Side-chain replacements in a minibinder against a bacterial gamma-glutamylcyclotransferase

The starting design is a 79-residue minibinder that rests two helices against its target, a bacterial gamma-glutamylcyclotransferase. The first helix makes most of the contacts, and the second lies along neighbouring loops. All structures and outcomes described here are computed, with binding judged from models of the complex and not from experiment.

The target sequence is: MTMDAPLRLFVYGTLKRGFWNHRRFCDGFVSAQDAAVCGRLYEMPSGLPALLVPEESVLAEGSADVREDLQMQEHPGRDPADAFQAATAAAGEWMRVSGEMFTFDDPKPRLRDLDWLEGFQPGEPCFYRRVLVPVETSAGTAAAWTYIIAEEPSRDWRLLRSGAWPEEGGPGGRD

The starting binder sequence is: MTREEFEELKMEVFKELIDVSFDAHKKREELGGEHEEIFDEQERVNKKYRLMILRATATEDDLEELQEKLEDIKEFLNS

Backbone model:
Amino acid sequence: MTMDAPLRLFVYGTLKRGFWNHRRFCDGFVSAQDAAVCGRLYEMPSGLPALLVPEESVLAEGSADVREDLQMQEHPGRDPADAFQAATAAAGEWMRVSGEMFTFDDPKPRLRDLDWLEGFQPGEPCFYRRVLVPVETSAGTAAAWTYIIAEEPSRDWRLLRSGAWPEEGGPGGRD
Amino acid sequence: MTREEFEELKMEVFKELIDVSFDAHKKREELGGEHEEIFDEQERVNKKYRLMILRATATEDDLEELQEKLEDIKEFLNS
Repeated sequence: MTMDAPLRLFVYGTLKRGFWNHRRFCDGFVSAQDAAVCGRLYEMPSGLPALLVPEESVLAEGSADVREDLQMQEHPGRDPADAFQAATAAAGEWMRVSGEMFTFDDPKPRLRDLDWLEGFQPGEPCFYRRVLVPVETSAGTAAAWTYIIAEEPSRDWRLLRSGAWPEEGGPGGRD
Repeated sequence: MTREEFEELKMEVFKELIDVSFDAHKKREELGGEHEEIFDEQERVNKKYRLMILRATATEDDLEELQEKLEDIKEFLNS
């Protein structure tokens, strides 16, 4: 790995340890940390989570070129800590969204499979965008890739005020 | 079927769609260009129904159609 940095991925949903997409798509991480982003986390009617982040916090858009993505991850043009603070000060009702940050030493096959899972194709209309955002951990703030919703939340999406998915207690039948 | 039963079925079918579609995705790589028509169809199925479920527009009939399509591709993948 003398030429390329490990891939950093922030996850907040079914890719988290103990959830049903984790093993197939995140097995083989080289590190895992509790993490947070500044955003808004919704539960869609499907029961699946959707993340929005302030556009001020988007450091880069995902591309078709893994090397470009890793270069942006390591050299985003803004200090991730400064970007995180700017996001918390941004207009809107943004909050702390809890998740996990994984690192992987196999970025090319890893991103291919993750982008496939999320249906992300650079330059195409997609339900999810892959974006680089500041991610807070106990070790500090780093830039990491994550998948956010490309659409505005519809009225029947439920804001998860705890900032975590899944959320205990909610509209009937969820306990 | 009740709304709760429908939502549970929808999530179960969604998980199966992801699992089967990923298996097909990896099998396509393994086969190196053979059976492309089958894999193209499976990709269309995955994209179509995934969006219907994520946007909450899938009906009970849509889920039944999807289940039939998933059984067909599973049979192919296991052959």

Along the first helix, binder residues Met11, Phe14, Lys15 and Ile18 cover a patch formed by the target's Trp20, Leu48 and Leu117. Further on, binder Phe22 and His25 meet target Trp116, amid salt bridges to target Arg24, Arg112 and Asp113. The second helix reaches target Phe127 and Glu151. Each candidate carries one or two replacements in the binder and is compared with the incumbent, the best design so far.

The first candidate is Asp19→Glu, at a first-helix residue whose backbone hydrogen-bonds to target Arg24. Predicted binding is unchanged. The glutamate lies against Arg24 without that bond, an apparently even exchange.

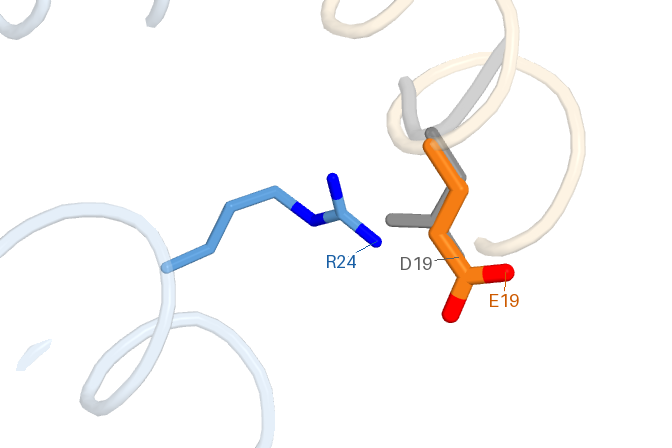
Asp19→Glu beside target Arg24, with the old side chain gray, the new one orange and the target's residues blue, as in all the close-ups. Dashes in these pictures mark polar contacts in a single prediction; the text follows the consensus of the predictions, so the two can differ.

Lys15→Glu/Ile18→Met alters two residues that rest on target Trp20, the isoleucine also touching target Leu117. Predicted binding is greatly reduced. Both new side chains reach Trp20, but the Leu117 contact and the backbone bond from binder Asp19 are lost. This pair alone cannot show which replacement is responsible.

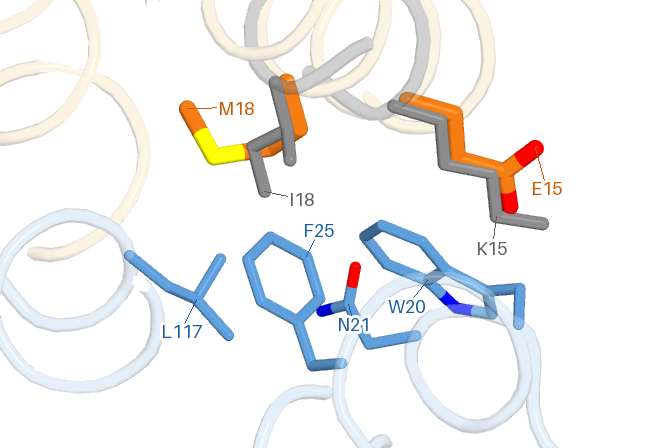
Lys15→Glu/Ile18→Met with target Trp20, Asn21, Phe25 and Leu117.

Ile18→Leu changes only the shape of the side chain between target Trp20 and Leu117. The result is reduced predicted binding. Leucine keeps Trp20 but misses Leu117, suggesting that isoleucine's branch near the backbone is what lets it span both.

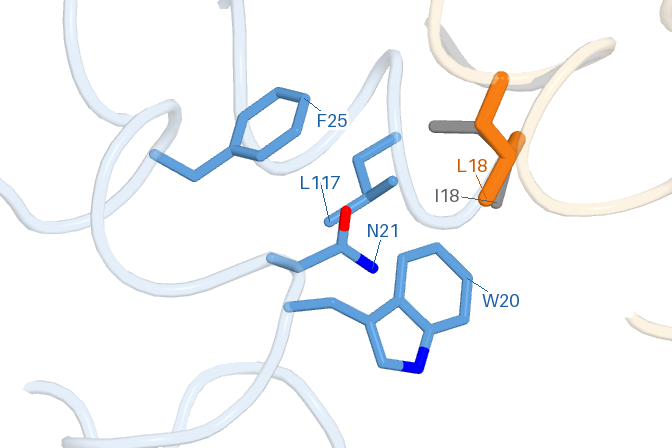
Ile18→Leu with target Trp20, Asn21, Phe25 and Leu117.

Phe22→Glu replaces a ring nestled among the target's Arg24, Phe25, Asp113 and Trp116. Predicted binding is sharply reduced, and the model no longer places the binder reliably. Losing the ring and bringing a negative charge near Asp113 are both plausible causes.

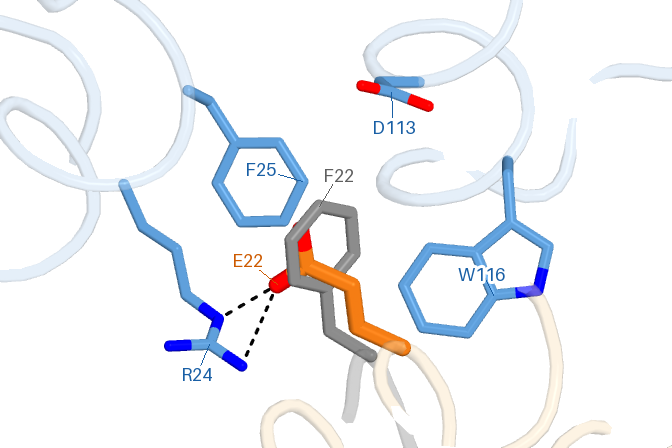
Phe22→Glu with target Arg24, Phe25, Asp113 and Trp116.

Lys15→Leu/Lys47→Thr changes the lysine on target Trp20 and a second-helix lysine with no lasting target contact. This candidate has reduced predicted binding. Leu15 still touches Trp20 and Thr47 stays clear of the target, but binder Phe14 loses Trp20 and Ile18 loses Leu117. The hydrophobic patch appears disturbed, though neither replacement is isolated.

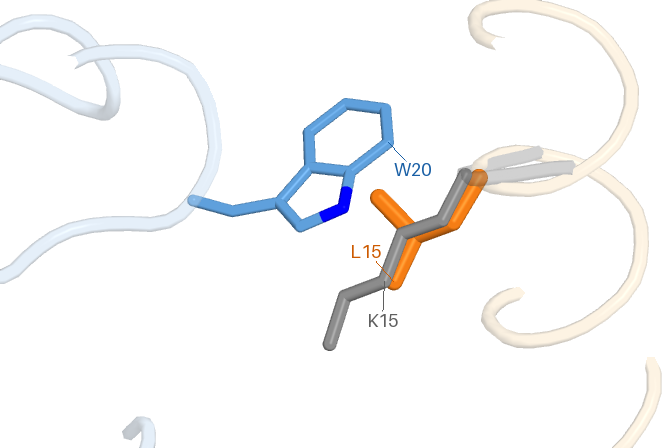
Lys15→Leu beside target Trp20.

With Lys15→Asn, the same Trp20 contact is altered on its own. Predicted binding is reduced. Asparagine touches and hydrogen-bonds to Trp20, yet binder Phe14 and Ile18 both come off that ring, and the Asp19 backbone bond disappears. Lysine's long chain may lie along the tryptophan in a way that leaves its neighbours well seated.

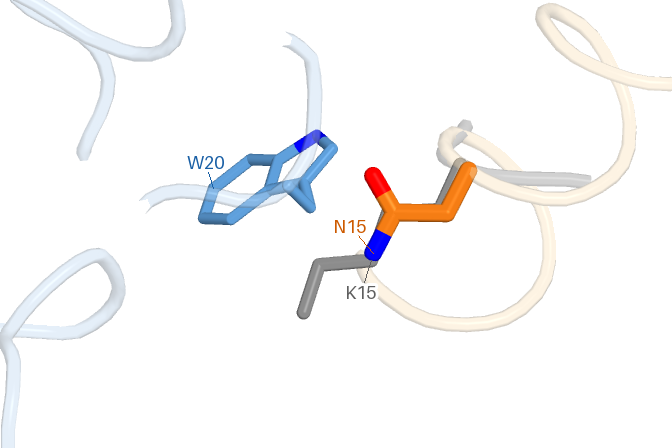
Lys15→Asn beside target Trp20.

Ile18→Met is next made alone, again at the residue spanning target Trp20 and Leu117. A large reduction in predicted binding follows. Methionine retains only Trp20, and the Asp19 backbone bond is lost, although binder Arg50 gains contact with target Glu118. This replacement would suffice to explain the earlier result with Lys15→Glu, and it suggests that shape matters here as well as hydrophobicity.

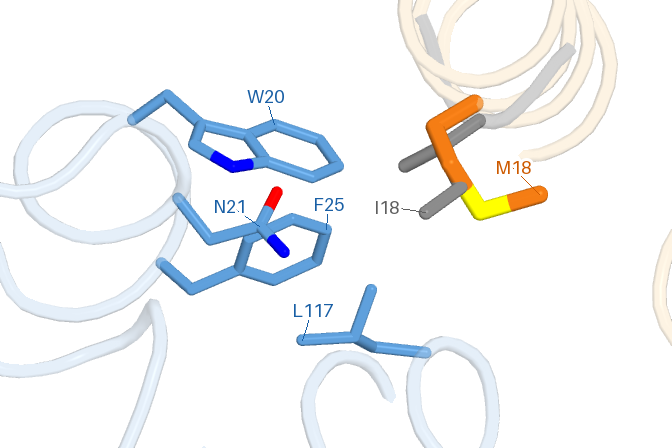
Ile18→Met with target Trp20, Asn21, Phe25 and Leu117.

Lys10→Arg/Lys27→Leu changes two first-helix lysines, neither in consistent contact with the target. Predicted binding is improved, and this candidate becomes the incumbent. Arg10 hydrogen-bonds to the backbone of target Pro45, while Leu27 remains out of contact. The new bond is an attractive explanation, but leucine may also favor the helix, and the two effects are not separated.

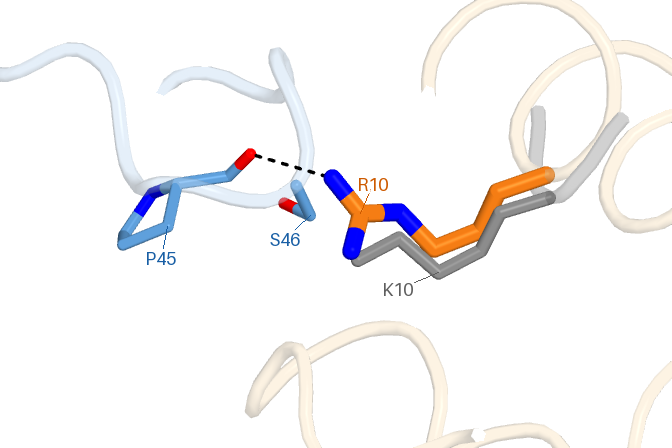
Lys10→Arg with target Pro45 and Ser46.

Phe14→Ile/Lys26→Asp replaces a ring touching target Trp20 and Leu48, and a lysine that pairs with target Asp113 close to the like charge of target Arg112. There is no appreciable change in predicted binding. Ile14 keeps only Trp20, Asp26 makes no stable contact, and binder Asp19 no longer packs against Arg24. Relief of the repulsion may offset these losses.

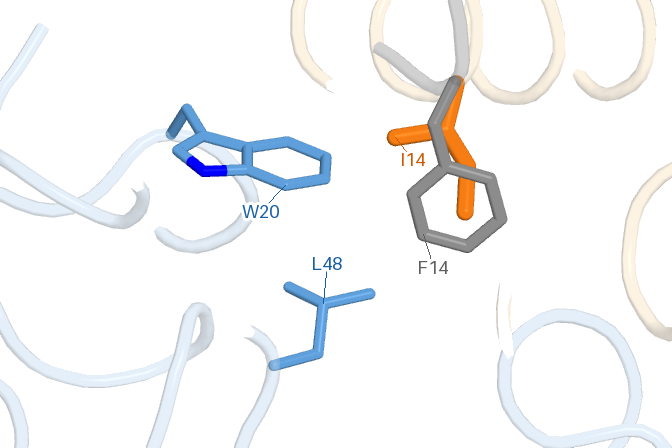
Phe14→Ile with target Trp20 and Leu48.

Asp19→Asn/Lys26→Arg alters the aspartate against target Arg24 and the lysine between target Asp113 and Arg112. Predicted binding stays level. Asn19 keeps the backbone bond and adds another hydrogen bond to Arg24, while Arg26 reproduces both the attraction and the repulsion of lysine, so the chemistry is largely conserved.

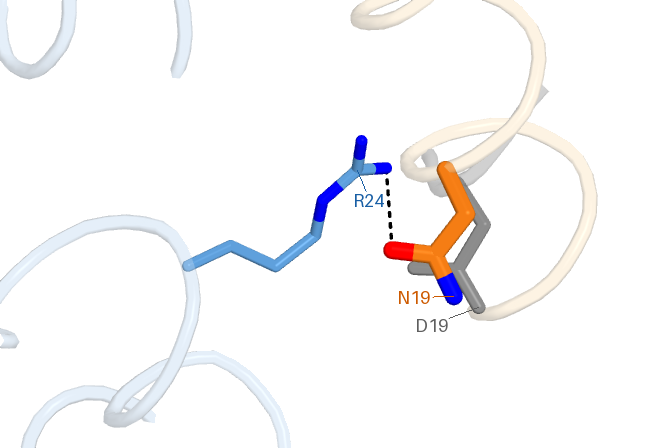
Asp19→Asn beside target Arg24.

Asp19→Gly removes the side chain from the residue that touches and hydrogen-bonds to target Arg24. This leaves predicted binding unchanged. Glycine only grazes the arginine, which implies that position 19 contributes little.

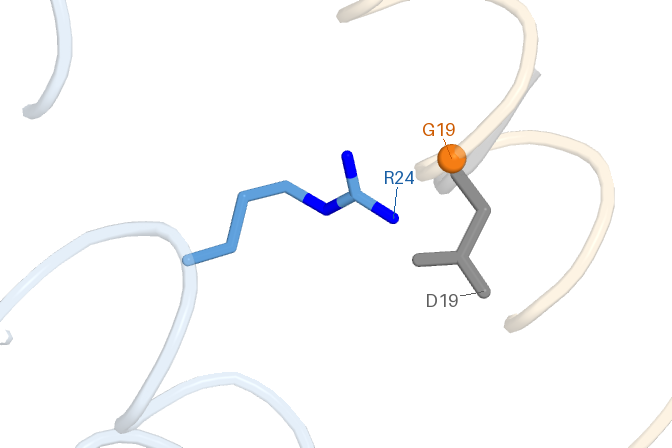
Asp19→Gly beside target Arg24.

Asp23→Lys reverses the charge of a residue in a salt bridge with target Arg24. Predicted binding is about the same. The lysine finds no regular partner, and the Asp19 backbone bond also goes. Polar contacts to Arg24 seem dispensable, perhaps because water competes for them.

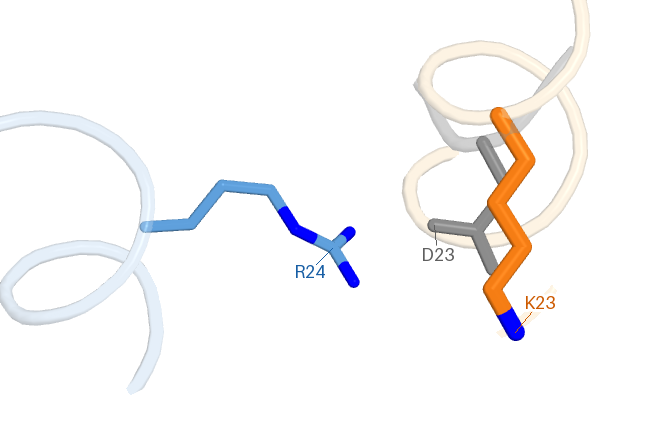
Asp23→Lys beside target Arg24.

Ser21→Arg/His25→Tyr enlarges two residues that lie against target Trp116. For this pair, predicted binding is reduced. Both keep that contact, with Arg21 hydrogen-bonding to the backbone of target Trp116 and Leu117, and Tyr25 to target Arg112 and Asp113. However, binder Phe22 loses Asp113, the Asp19 backbone bond breaks, and binder Arg50 shifts its hydrogen bond from Leu117 to Glu118. Crowding may outweigh the new bonds, though neither replacement can be singled out.

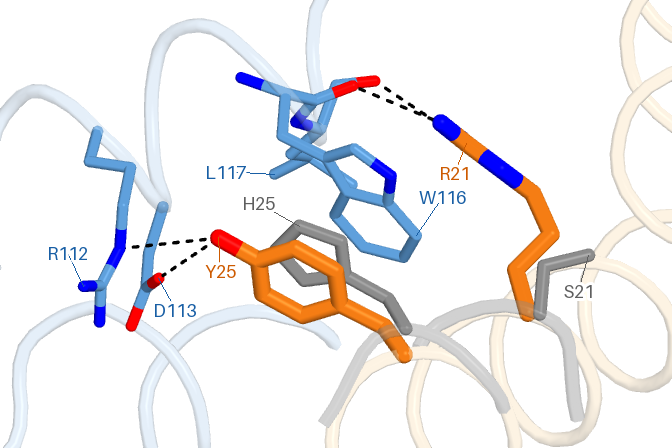
Ser21→Arg/His25→Tyr with target Arg112, Asp113, Trp116 and Leu117.

Ser21→Gly deletes the small side chain facing target Trp116. Predicted binding is improved, making this the new incumbent. Glycine hardly meets the tryptophan, but binder His25 gains a hydrogen bond to target Asp113. The freed space probably lets the helix settle more comfortably.

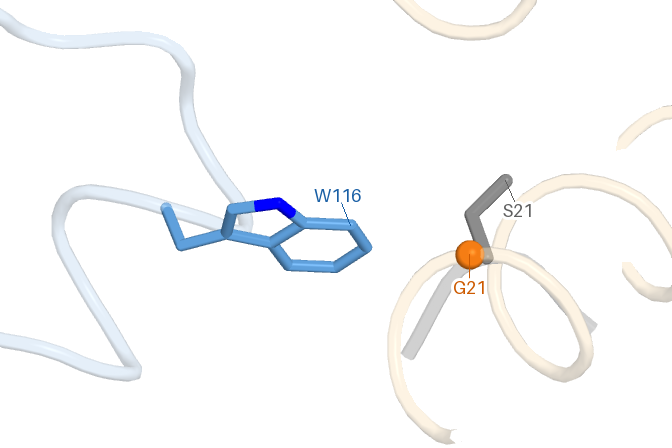
Ser21→Gly beside target Trp116.

Phe14→Arg/Ile53→Leu changes the ring on target Trp20 and Leu48, and a second-helix residue that brushes target Ser46. The outcome is reduced predicted binding. Arg14 keeps only Leu48, and Leu53 still just brushes Ser46. The second helix gains contacts with target Met44, Ser46 and Leu48, but binder Met11 leaves Leu48, and Arg10 and Arg50 lose their bonds to the backbone of target Pro45 and Trp116, respectively. A charge in the hydrophobic patch is the likelier cause, although it is not isolated.

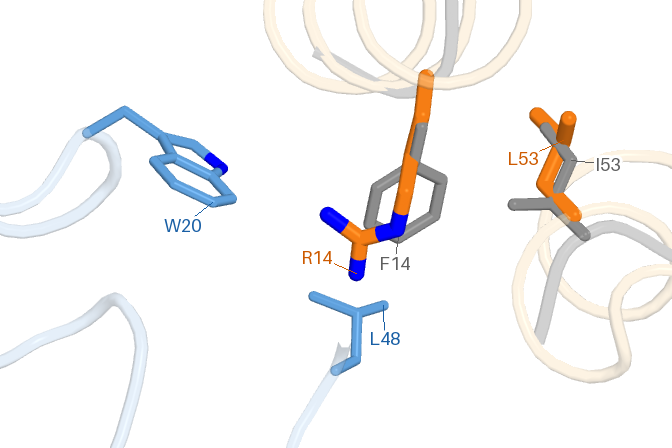
Phe14→Arg/Ile53→Leu with target Trp20 and Leu48.

Phe22→His puts a polar ring in place of the one among target Arg24, Phe25, Asp113 and Trp116. Predicted binding is essentially unchanged. Histidine keeps all those neighbours and hydrogen-bonds to Arg24 and Asp113, while binder Asp19 and His25 lose their own bonds to those residues. Taken with the glutamate result, this suggests that the site needs a flat ring and tolerates some polarity.

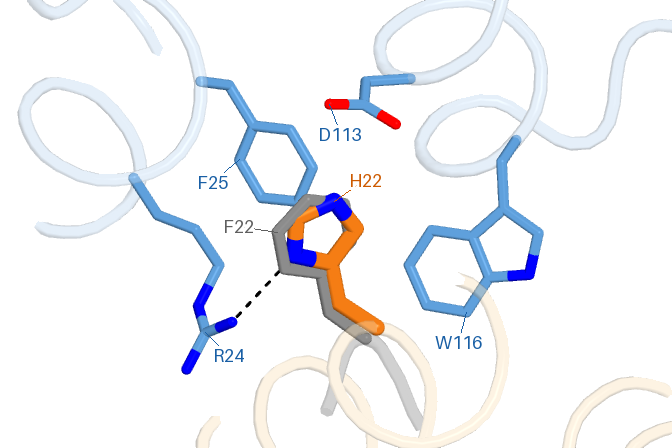
Phe22→His with target Arg24, Phe25, Asp113 and Trp116.

Phe14→Glu substitutes an acid for the ring bridging target Trp20 and Leu48. Here predicted binding is reduced. Glutamate scarcely reaches Leu48, binder Met11 loses that leucine, and the bonds from Asp19 to target Arg24 and from Arg50 to target Trp116 disappear. Since isoleucine was tolerated in an earlier pair, hydrophobic character seems to matter more here than aromaticity.

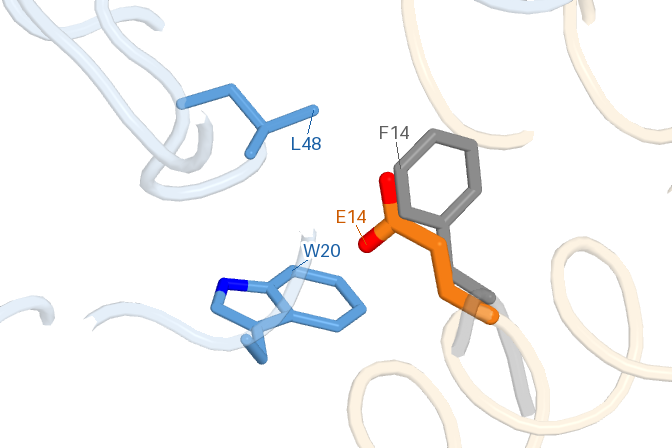
Phe14→Glu with target Trp20 and Leu48.

His25→Phe replaces a residue that rests on target Trp116 and hydrogen-bonds to target Asp113. Predicted binding is improved, and the candidate takes over as incumbent. The binder's new Phe25 gives up the hydrogen bond but lies against both Trp116 and target Arg112, and binder Glu29 is no longer close to the like-charged Asp113. A nonpolar ring plausibly suits the flat faces of tryptophan and arginine.

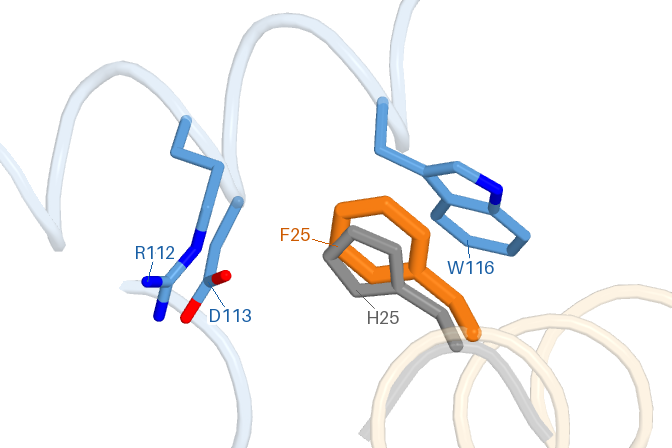
His25→Phe with target Arg112, Asp113 and Trp116.

The best design overall therefore carries Lys10→Arg/Ser21→Gly/His25→Phe/Lys27→Leu. Its predicted binding is greatly improved over the start, and its interface is modelled with confidence.

The final binder sequence is: MTREEFEELRMEVFKELIDVGFDAFKLREELGGEHEEIFDEQERVNKKYRLMILRATATEDDLEELQEKLEDIKEFLNS

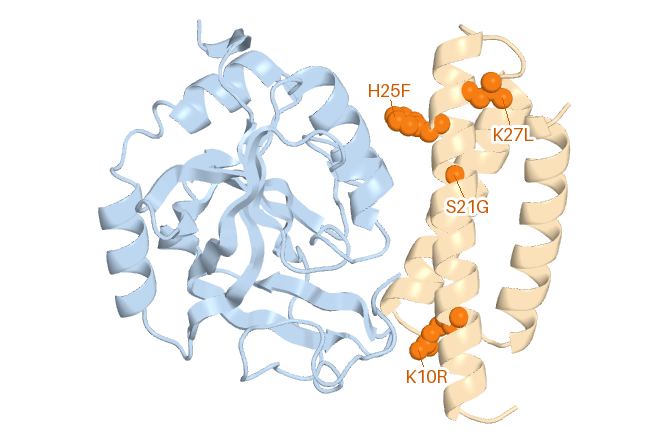
The final complex, with the target pale blue, the binder pale orange and the side chains that differ from the start as orange spheres.

The predictions favor a first helix fitted closely to the surfaces around target Trp20 and Trp116. Near Trp20, they favor a hydrophobic residue at binder position 14, lysine at 15, and isoleucine at 18, where it also reaches target Leu117. Near Trp116, they favor glycine at 21, a phenylalanine or histidine ring at 22, and phenylalanine at 25. Arginine at 10, which reaches the target's Pro45 backbone, is favored together with leucine at 27. Positions 19, 23 and 26 appear tolerant, while the second-helix contacts with target Phe127 and Glu151 persist but remain untested. The models argue against charge at 14, glutamate at 22, leucine or methionine at 18, and arginine at 21 combined with tyrosine at 25, and they give little reward to extra hydrogen bonds gained at the expense of packing.